The target is a HIT domain-containing protein.

Target sequence: MAIIYETENFILESHEKPEVDRLEGGHIKISPKIGIEDRTKLTPKQAIELMRLTMLAGEAMKTAMGKSGVEIGRINYQDNGNWTPHLHIHLYGRVKDATIQKYGDPIISGHREEYKPLNGEDIENMEKAIDDLLKEEKFSEVNWKLT

Starting minibinder: MTLEEAAERGATPDELAEAIVEFVDNHPNRGKVHQLVERSGDYLEVEIWLKEEPKIKNFPVDTKIVGNRVVMLIDVPKVNPLDVKKDLEKILAQ

This is the structural model for those sequences.
Amino acid sequence: MAIIYETENFILESHEKPEVDRLEGGHIKISPKIGIEDRTKLTPKQAIELMRLTMLAGEAMKTAMGKSGVEIGRINYQDNGNWTPHLHIHLYGRVKDATIQKYGDPIISGHREEYKPLNGEDIENMEKAIDDLLKEEKFSEVNWKLT
Amino acid sequence: MTLEEAAERGATPDELAEAIVEFVDNHPNRGKVHQLVERSGDYLEVEIWLKEEPKIKNFPVDTKIVGNRVVMLIDVPKVNPLDVKKDLEKILAQ
């Protein structure tokens, strides 16, 4: 697992056993640094922090994968958590011409060995895209009332 | 089912996930950790969040250490559930 970005309470990281192949859009996740059961247990500040991070990560993922010729049409967000009370958010990149995880269908659960994670270049492009996005007024901590 | 029963009879991903959750939930040190268990087809991801970075580095089950987090990547058809138990004991003991 590679950590892409980190906030006060959350980590954005690549998924090592992805459910979407990198060439079909890829798979990353956000995890809290401490145990939080689900979104209903977030403080208001944590909820604002998390929402900003999901938006930042989704935009960065589209930009980063686009540099590798992977045109993401949609990011799907999923935070089921059925097995343990520990919040985590999956981000699935969806491409329109995907042959395995077809665009019009829900994600088919389950990792397969042919699914490749984001590579080193993808991660570097994610980091650069995030750095650029953080310079935009849309993502400033003041506008999100995080400071 | 227990991890011993899973080793004796075999276990589906869901059965092994339940066995792991129950093992950790019933462990004396449960209150010192946070647990995530997630199934992805025939794979389980098990994360144990410790108070401090673990000192233990030798695990039979494929693991990664990320700060205070131990991440077990379990290929359910290939794993020996007793190795999972042994690793969990080491992780939970610190």

The structures and binding changes below reflect a computer model's assessment of each variant, and none of them is measured.

Step 1 combines E38D, R39I and E47P, and there is reason to expect much weaker binding than with the starting design. The variant cannot be placed on the target with confidence, so only the old contacts offer clues. In the binder's first strand, E38 hydrogen bonds to target H88 and H90, while R39 just grazes target W83 and S109. In the second strand, E47 forms a salt bridge with target K29. Aspartate may be too short to reach the histidines, and proline, which lacks a backbone NH, tends to disrupt strands. With three replacements at once, none can be singled out.

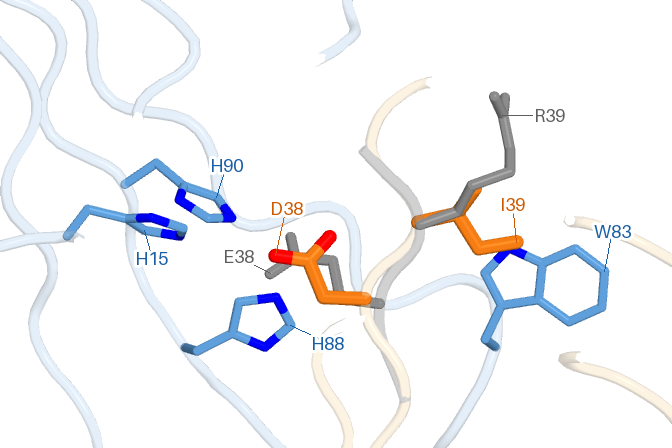
E38D and R39I laid onto the earlier design's pose near target H15, W83, H88 and H90, with old side chains in gray, new ones in orange and target residues in blue. Here and below, any dashes link polar atoms that lie close in one sampled model; the description keeps to bonds found in a majority of the models.

Step 2 makes D14S, L36K and V37E. With the starting design as the baseline, they sharply lower predicted affinity, and again no reliable bound structure emerges. Binder D14, in the second helix, originally rests against target W83. In the first strand, L36 lies against target H86 and H88, and V37 touches target T84 and hydrogen bonds to it through the backbone. Putting charges on two neighboring hydrophobic contact positions is plausibly costly, though the smaller side chain at 14 could also contribute.

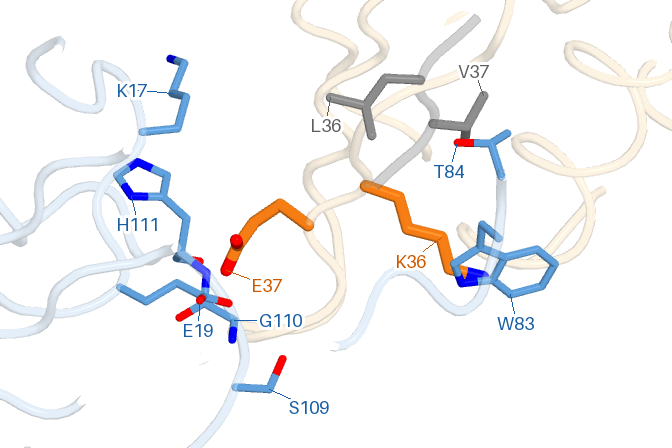
L36K and V37E laid onto the earlier design's pose, with target residues including E19, W83, T84 and S109.

Step 3 is E47Q, which is computed to leave the complex about as stable as before. The binder's glutamate has mixed surroundings, attracted by target K29 but close to the negative target E13. Glutamine gives up both the salt bridge and the repulsion, and only brushes those residues and target M1. The two effects may roughly cancel. Binder W49 also loses contact with target K33, at no evident cost. E47 stays.

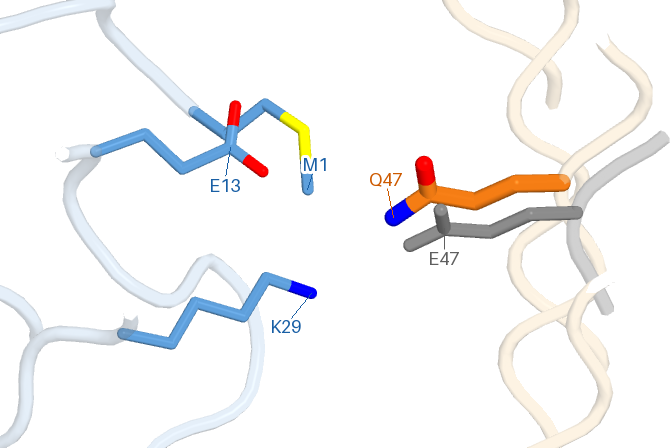
E47Q with target M1, E13 and K29.

Step 4 is Q35F, and its predicted binding resembles that of the current lead, still the starting design. Binder Q35, in the first strand, makes only glancing contact with target T84 and H86. Phenylalanine settles against T84, while binder W49 again slips away from target K33. The larger hydrophobic surface seems to bring no net benefit, and the replacement is not kept.

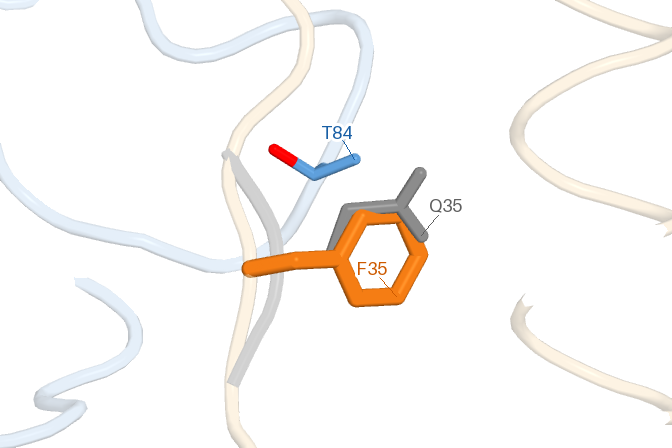
Q35F with target T84.

In step 5, W49I is predicted to leave the binder less able to bind. The tryptophan, in the binder's second strand, spreads across target S31, K33 and H86. Isoleucine is also hydrophobic and well suited to a strand, but it has neither the reach nor the flat face of an indole ring. The variant's position on the target is uncertain, so lost surface coverage is a likely explanation that I can't confirm from new contacts.

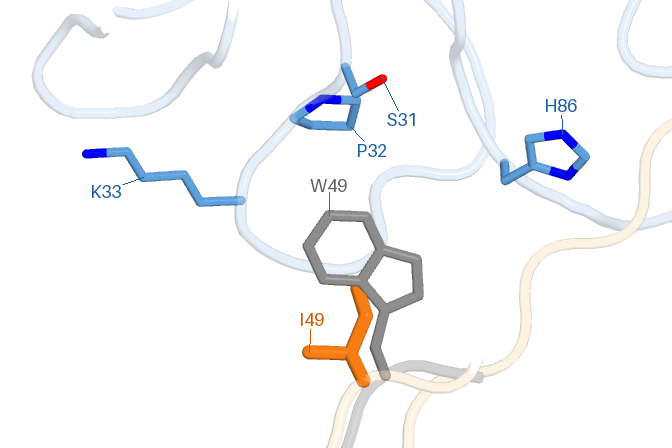
W49I with target S31, P32, K33 and H86.

Step 6 is Y43N, and weaker binding is expected. Binder Y43, also in the second strand, does two jobs: it lies against target K17 and H111, and it hydrogen bonds to target E113. Asparagine can form hydrogen bonds too, but is probably too short and too small to cover both roles. This variant also yields no dependable bound structure, and tyrosine stays.

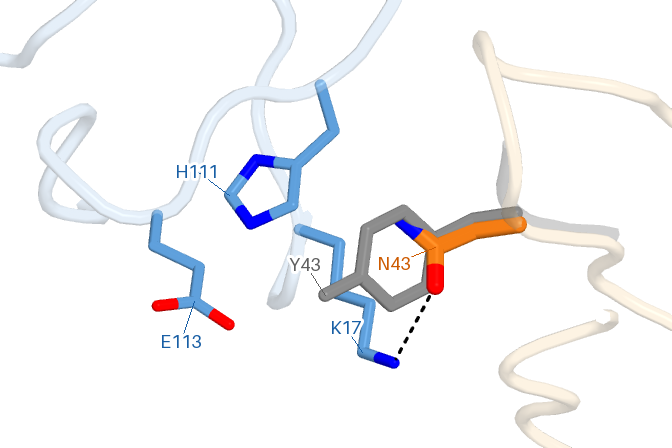
Y43N with target K17, H111 and E113.

Step 7 is G67R, which raises predicted affinity far above the baseline of the current lead. The glycine sits in a binder loop and has no lasting contact with the target. Arginine reaches over to lie against target I3 and form a salt bridge with target E6. That pairing suits its chemistry, since the hydrocarbon stem can cover a nonpolar residue while the charged tip meets an acid. Binder V37 also picks up contact with target W83. G67R is carried forward as the current lead.

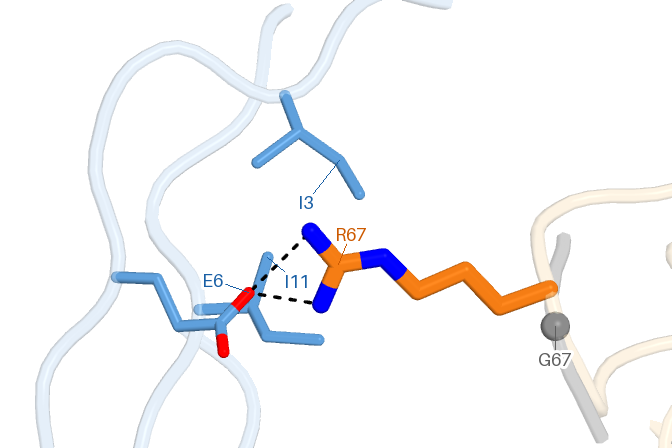
G67R with target I3, E6 and I11.

Step 8 is Q35L, and the modelled stability of the complex is essentially unchanged. In the current lead, binder Q35 rests against target T84 and makes a backbone hydrogen bond to it. Leucine preserves the touch, though the hydrogen bond drops out. As with phenylalanine, a more hydrophobic side chain offers no apparent advantage, so Q35 remains.

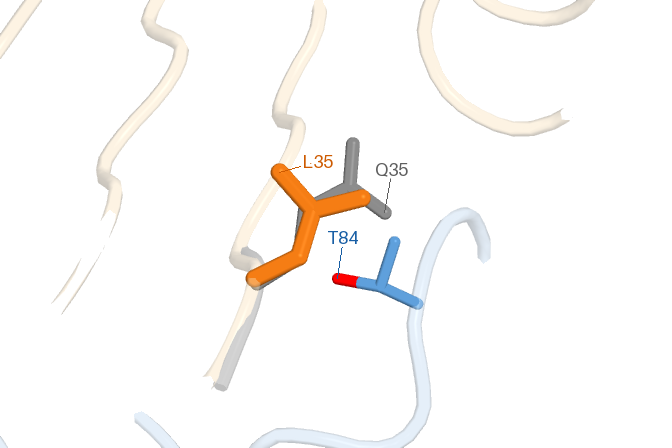
Q35L with target T84.

Step 9 is R39K, with computed binding close to that of the current lead. Binder R39 only skims target E19, W83 and S109, and lysine skims W83 alone. The positive charge is conserved and neither side chain makes a firm contact, which probably explains the indifference. The current lead keeps its arginine.

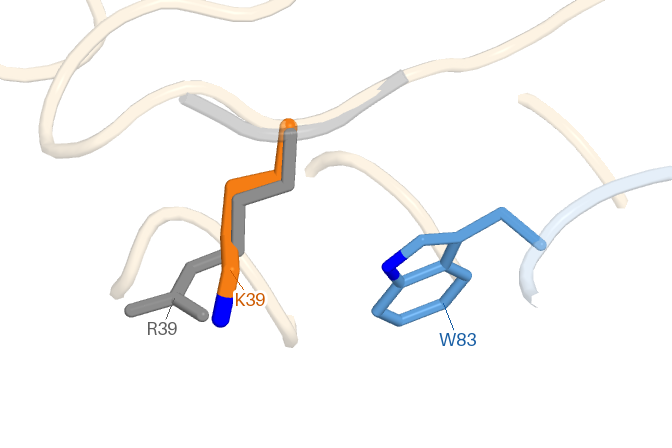
R39K with target W83.

In step 10, L36I is expected to make the binder less able to hold the target. Binder L36 contacts both target H86 and H88, whereas isoleucine reaches only H86. Next door, binder Q35 loses its contact and backbone hydrogen bond with target T84, and binder W49 trades target S31 for I11. Leucine and isoleucine are isomers, so this points to shape: branching closer to the backbone seems to fit the histidines less well and unsettle the neighbors. L36 stays.

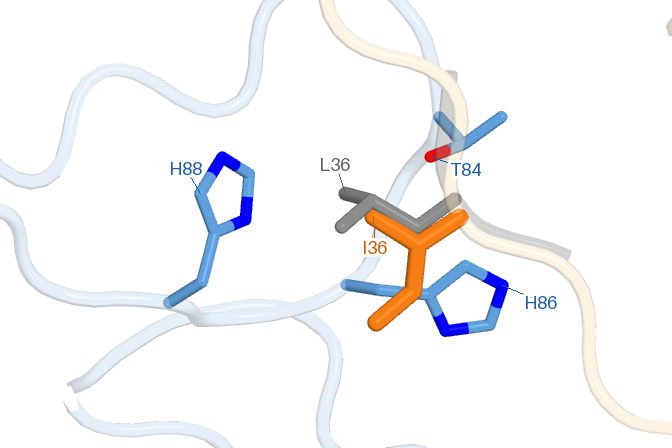
L36I with target T84, H86 and H88.

Step 11 is E38R, and there is reason to expect weaker binding. Binder E38 hydrogen bonds to target H88 and H90 and lies against H88. Arginine looks well connected, with a salt bridge to target E19, hydrogen bonds to target H90 and Y92, and close contact with H90. However, it gives up H88 entirely. My inference is that a carboxylate engaging both histidines suits this site better than a long, positive side chain, even one that finds new partners. The glutamate is retained.

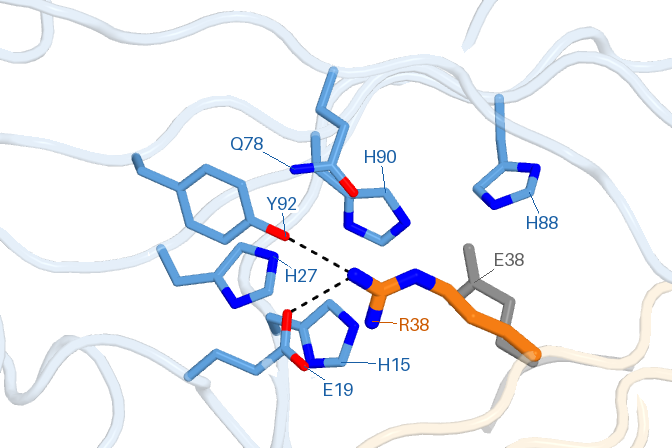
E38R with target residues including E19, H88, H90 and Y92.

Step 12 is R67W, which drops predicted affinity far below that of the current lead. Tryptophan lies against target K33 and abandons the arginine's contact with target I3 and salt bridge to target E6. Binder V37 also loses target W83, and binder V66 loses target M1. Read alongside the glycine result, this suggests that bulk alone is not enough in this loop, and that arginine's flexible reach and positive charge are what count. R67 stays.

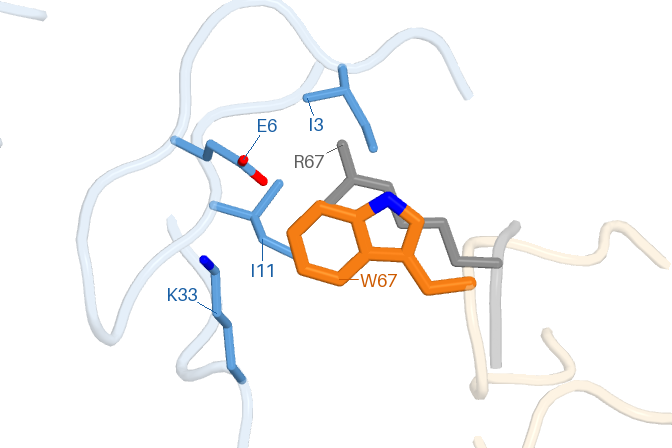
R67W with target I3, E6, I11 and K33.

Step 13 is L73F, which is predicted to stabilize the complex. The leucine, in the binder's fourth strand, hardly reaches target E16. Phenylalanine sits against both target E16 and K17, and binder E38 gains close contact with target H90. Although E16 and K17 are charged, their side chains have hydrocarbon stretches that an aromatic ring can cover, which may account for the gain. The current lead now carries G67R and L73F.

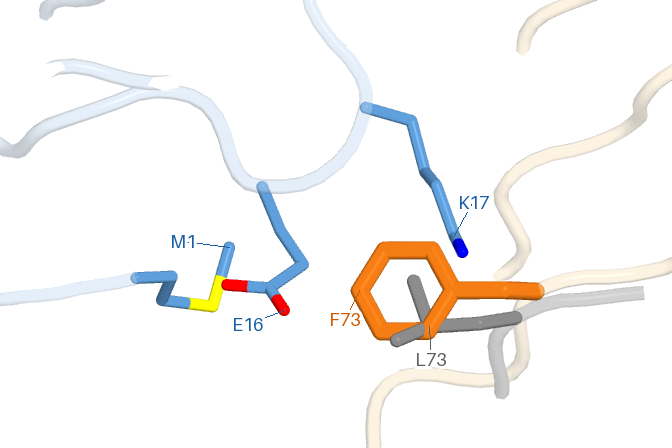
L73F with target M1, E16 and K17.

Step 14 tries Q35L on this new background, and modelled binding is on a par with the current lead. This time leucine keeps both the contact with target T84 and the backbone hydrogen bond to it. A bond made through the binder's backbone does not need a particular side chain, which fits the tolerance seen here. The replacement is not adopted.

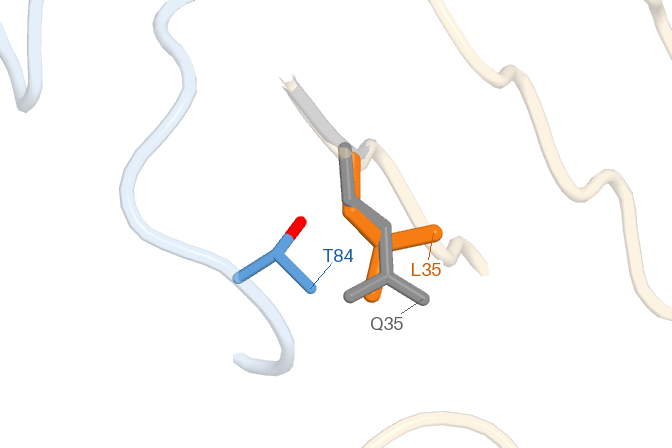
Q35L with target T84.

In step 15, E53P is expected to leave the binder just as able to bind. Position 53 is in a binder loop, and neither glutamate nor proline makes a persistent contact with the target. Loops often accommodate proline more easily than strands do, and any stiffening here brings no evident benefit. E53 remains.

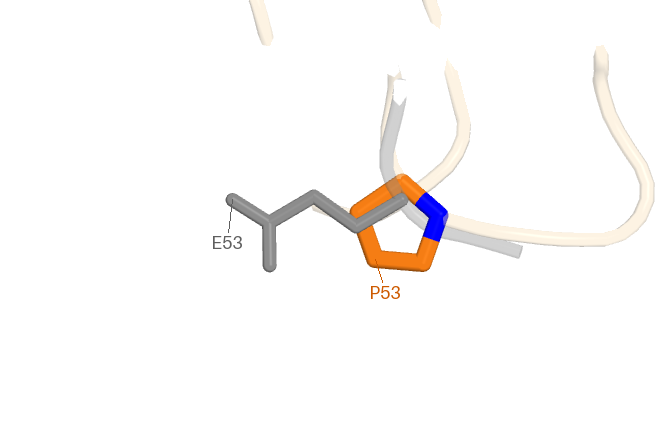
E53P, with no target residue close enough to be drawn.

Step 16 combines R39K, E45D and D62E, and there is reason to expect stronger binding. Binder K39 only grazes target W83. In the second strand, shortening E45 to aspartate switches its salt bridge from target K29 to target R112. In a binder loop, E62 keeps the salt bridge that D62 made with target K17. Meanwhile, binder S40 and Y43 both come to rest against target R112. Y43 loses its contact with target H111, and S40 swaps a hydrogen bond to the backbone of H111 for one to that of target G110.

The regrouping around R112 is a tempting explanation, and R39K alone made little difference on an earlier lead. Still, neither E45D nor D62E is tested separately, so the credit belongs to the set. All three are carried forward.

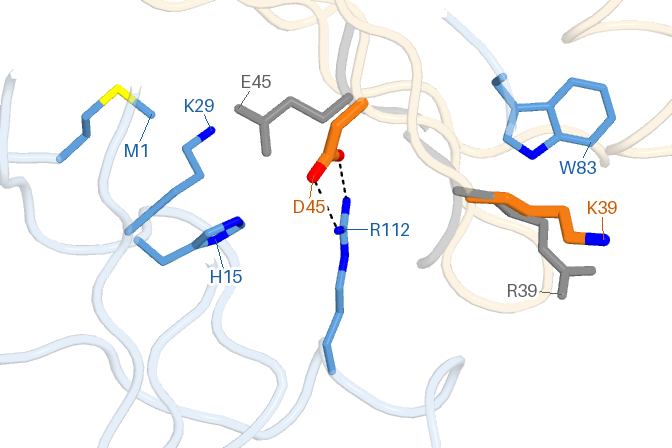
E45D and R39K with target residues including K29, W83 and R112.

Step 17 makes F59Y, D75N and D87A, which keep predicted affinity at about the level of the current lead. Binder positions 59, in a loop, and 87, in the third helix, have no sustained target contact before or after. In the fourth strand, D75 has none either by this stage, and asparagine only brushes target E113. Binder S40 loses its contact with target R112. These largely peripheral changes appear to add nothing as a group and are not kept.

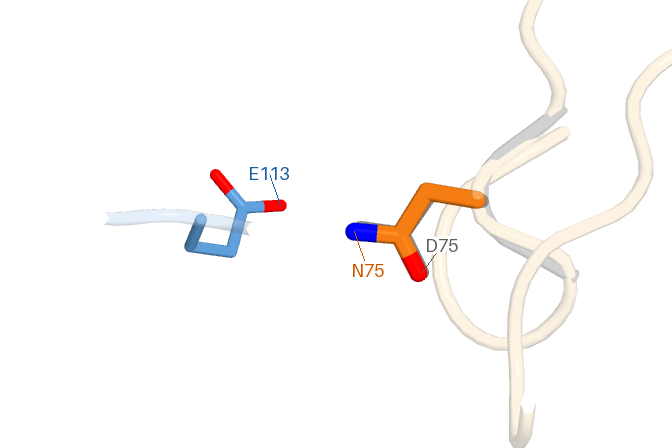
D75N with target E113.

The best design overall is the one from step 16. It carries R39K, E45D, D62E, G67R and L73F, and is predicted to bind far better than the starting design, with a confidently modelled interface.

Final sequence: MTLEEAAERGATPDELAEAIVEFVDNHPNRGKVHQLVEKSGDYLDVEIWLKEEPKIKNFPVETKIVRNRVVMFIDVPKVNPLDVKKDLEKILAQ

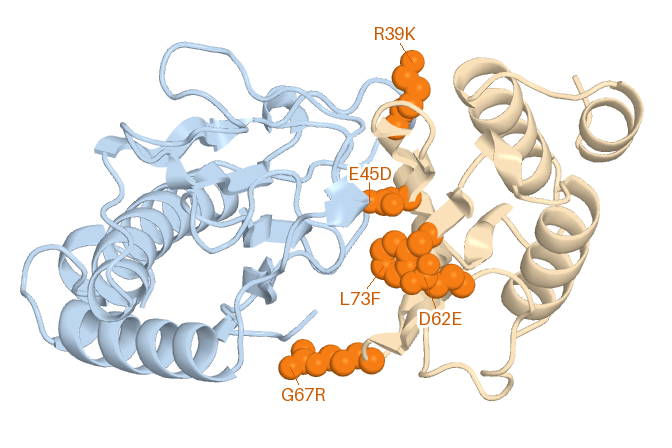
The whole final complex, with the target in pale blue, the binder in pale orange and the side chains that differ from the start as orange spheres.

For this target, the predictions favor a binder whose strands present well-fitted side chains to the histidine patch: leucine at 36 against target H86 and H88, glutamate at 38 for target H88 and H90, and tryptophan at 49 across target I11, S31, K33 and H86. Around that patch, they favor tyrosine at 43 beside target R112 and E113, phenylalanine at 73 over target E16 and K17, and above all arginine at 67, spanning target I3 and E6. Valine at 37, against target W83 and T84, and the acidic D45 and E62, paired with target R112 and K17, also belong to the preferred interface, though they are only varied in combinations.

Binder positions 35, 39, 47 and 53 tolerate the single replacements tried without a predicted gain. The models argue against shrinking the aromatics at 43 and 49, switching to isoleucine at 36, reversing the charge at 38, or trading the arginine at 67 for tryptophan. Charges at 36 and 37, aspartate at 38 and proline at 47 also call for caution, although that evidence comes only from grouped replacements.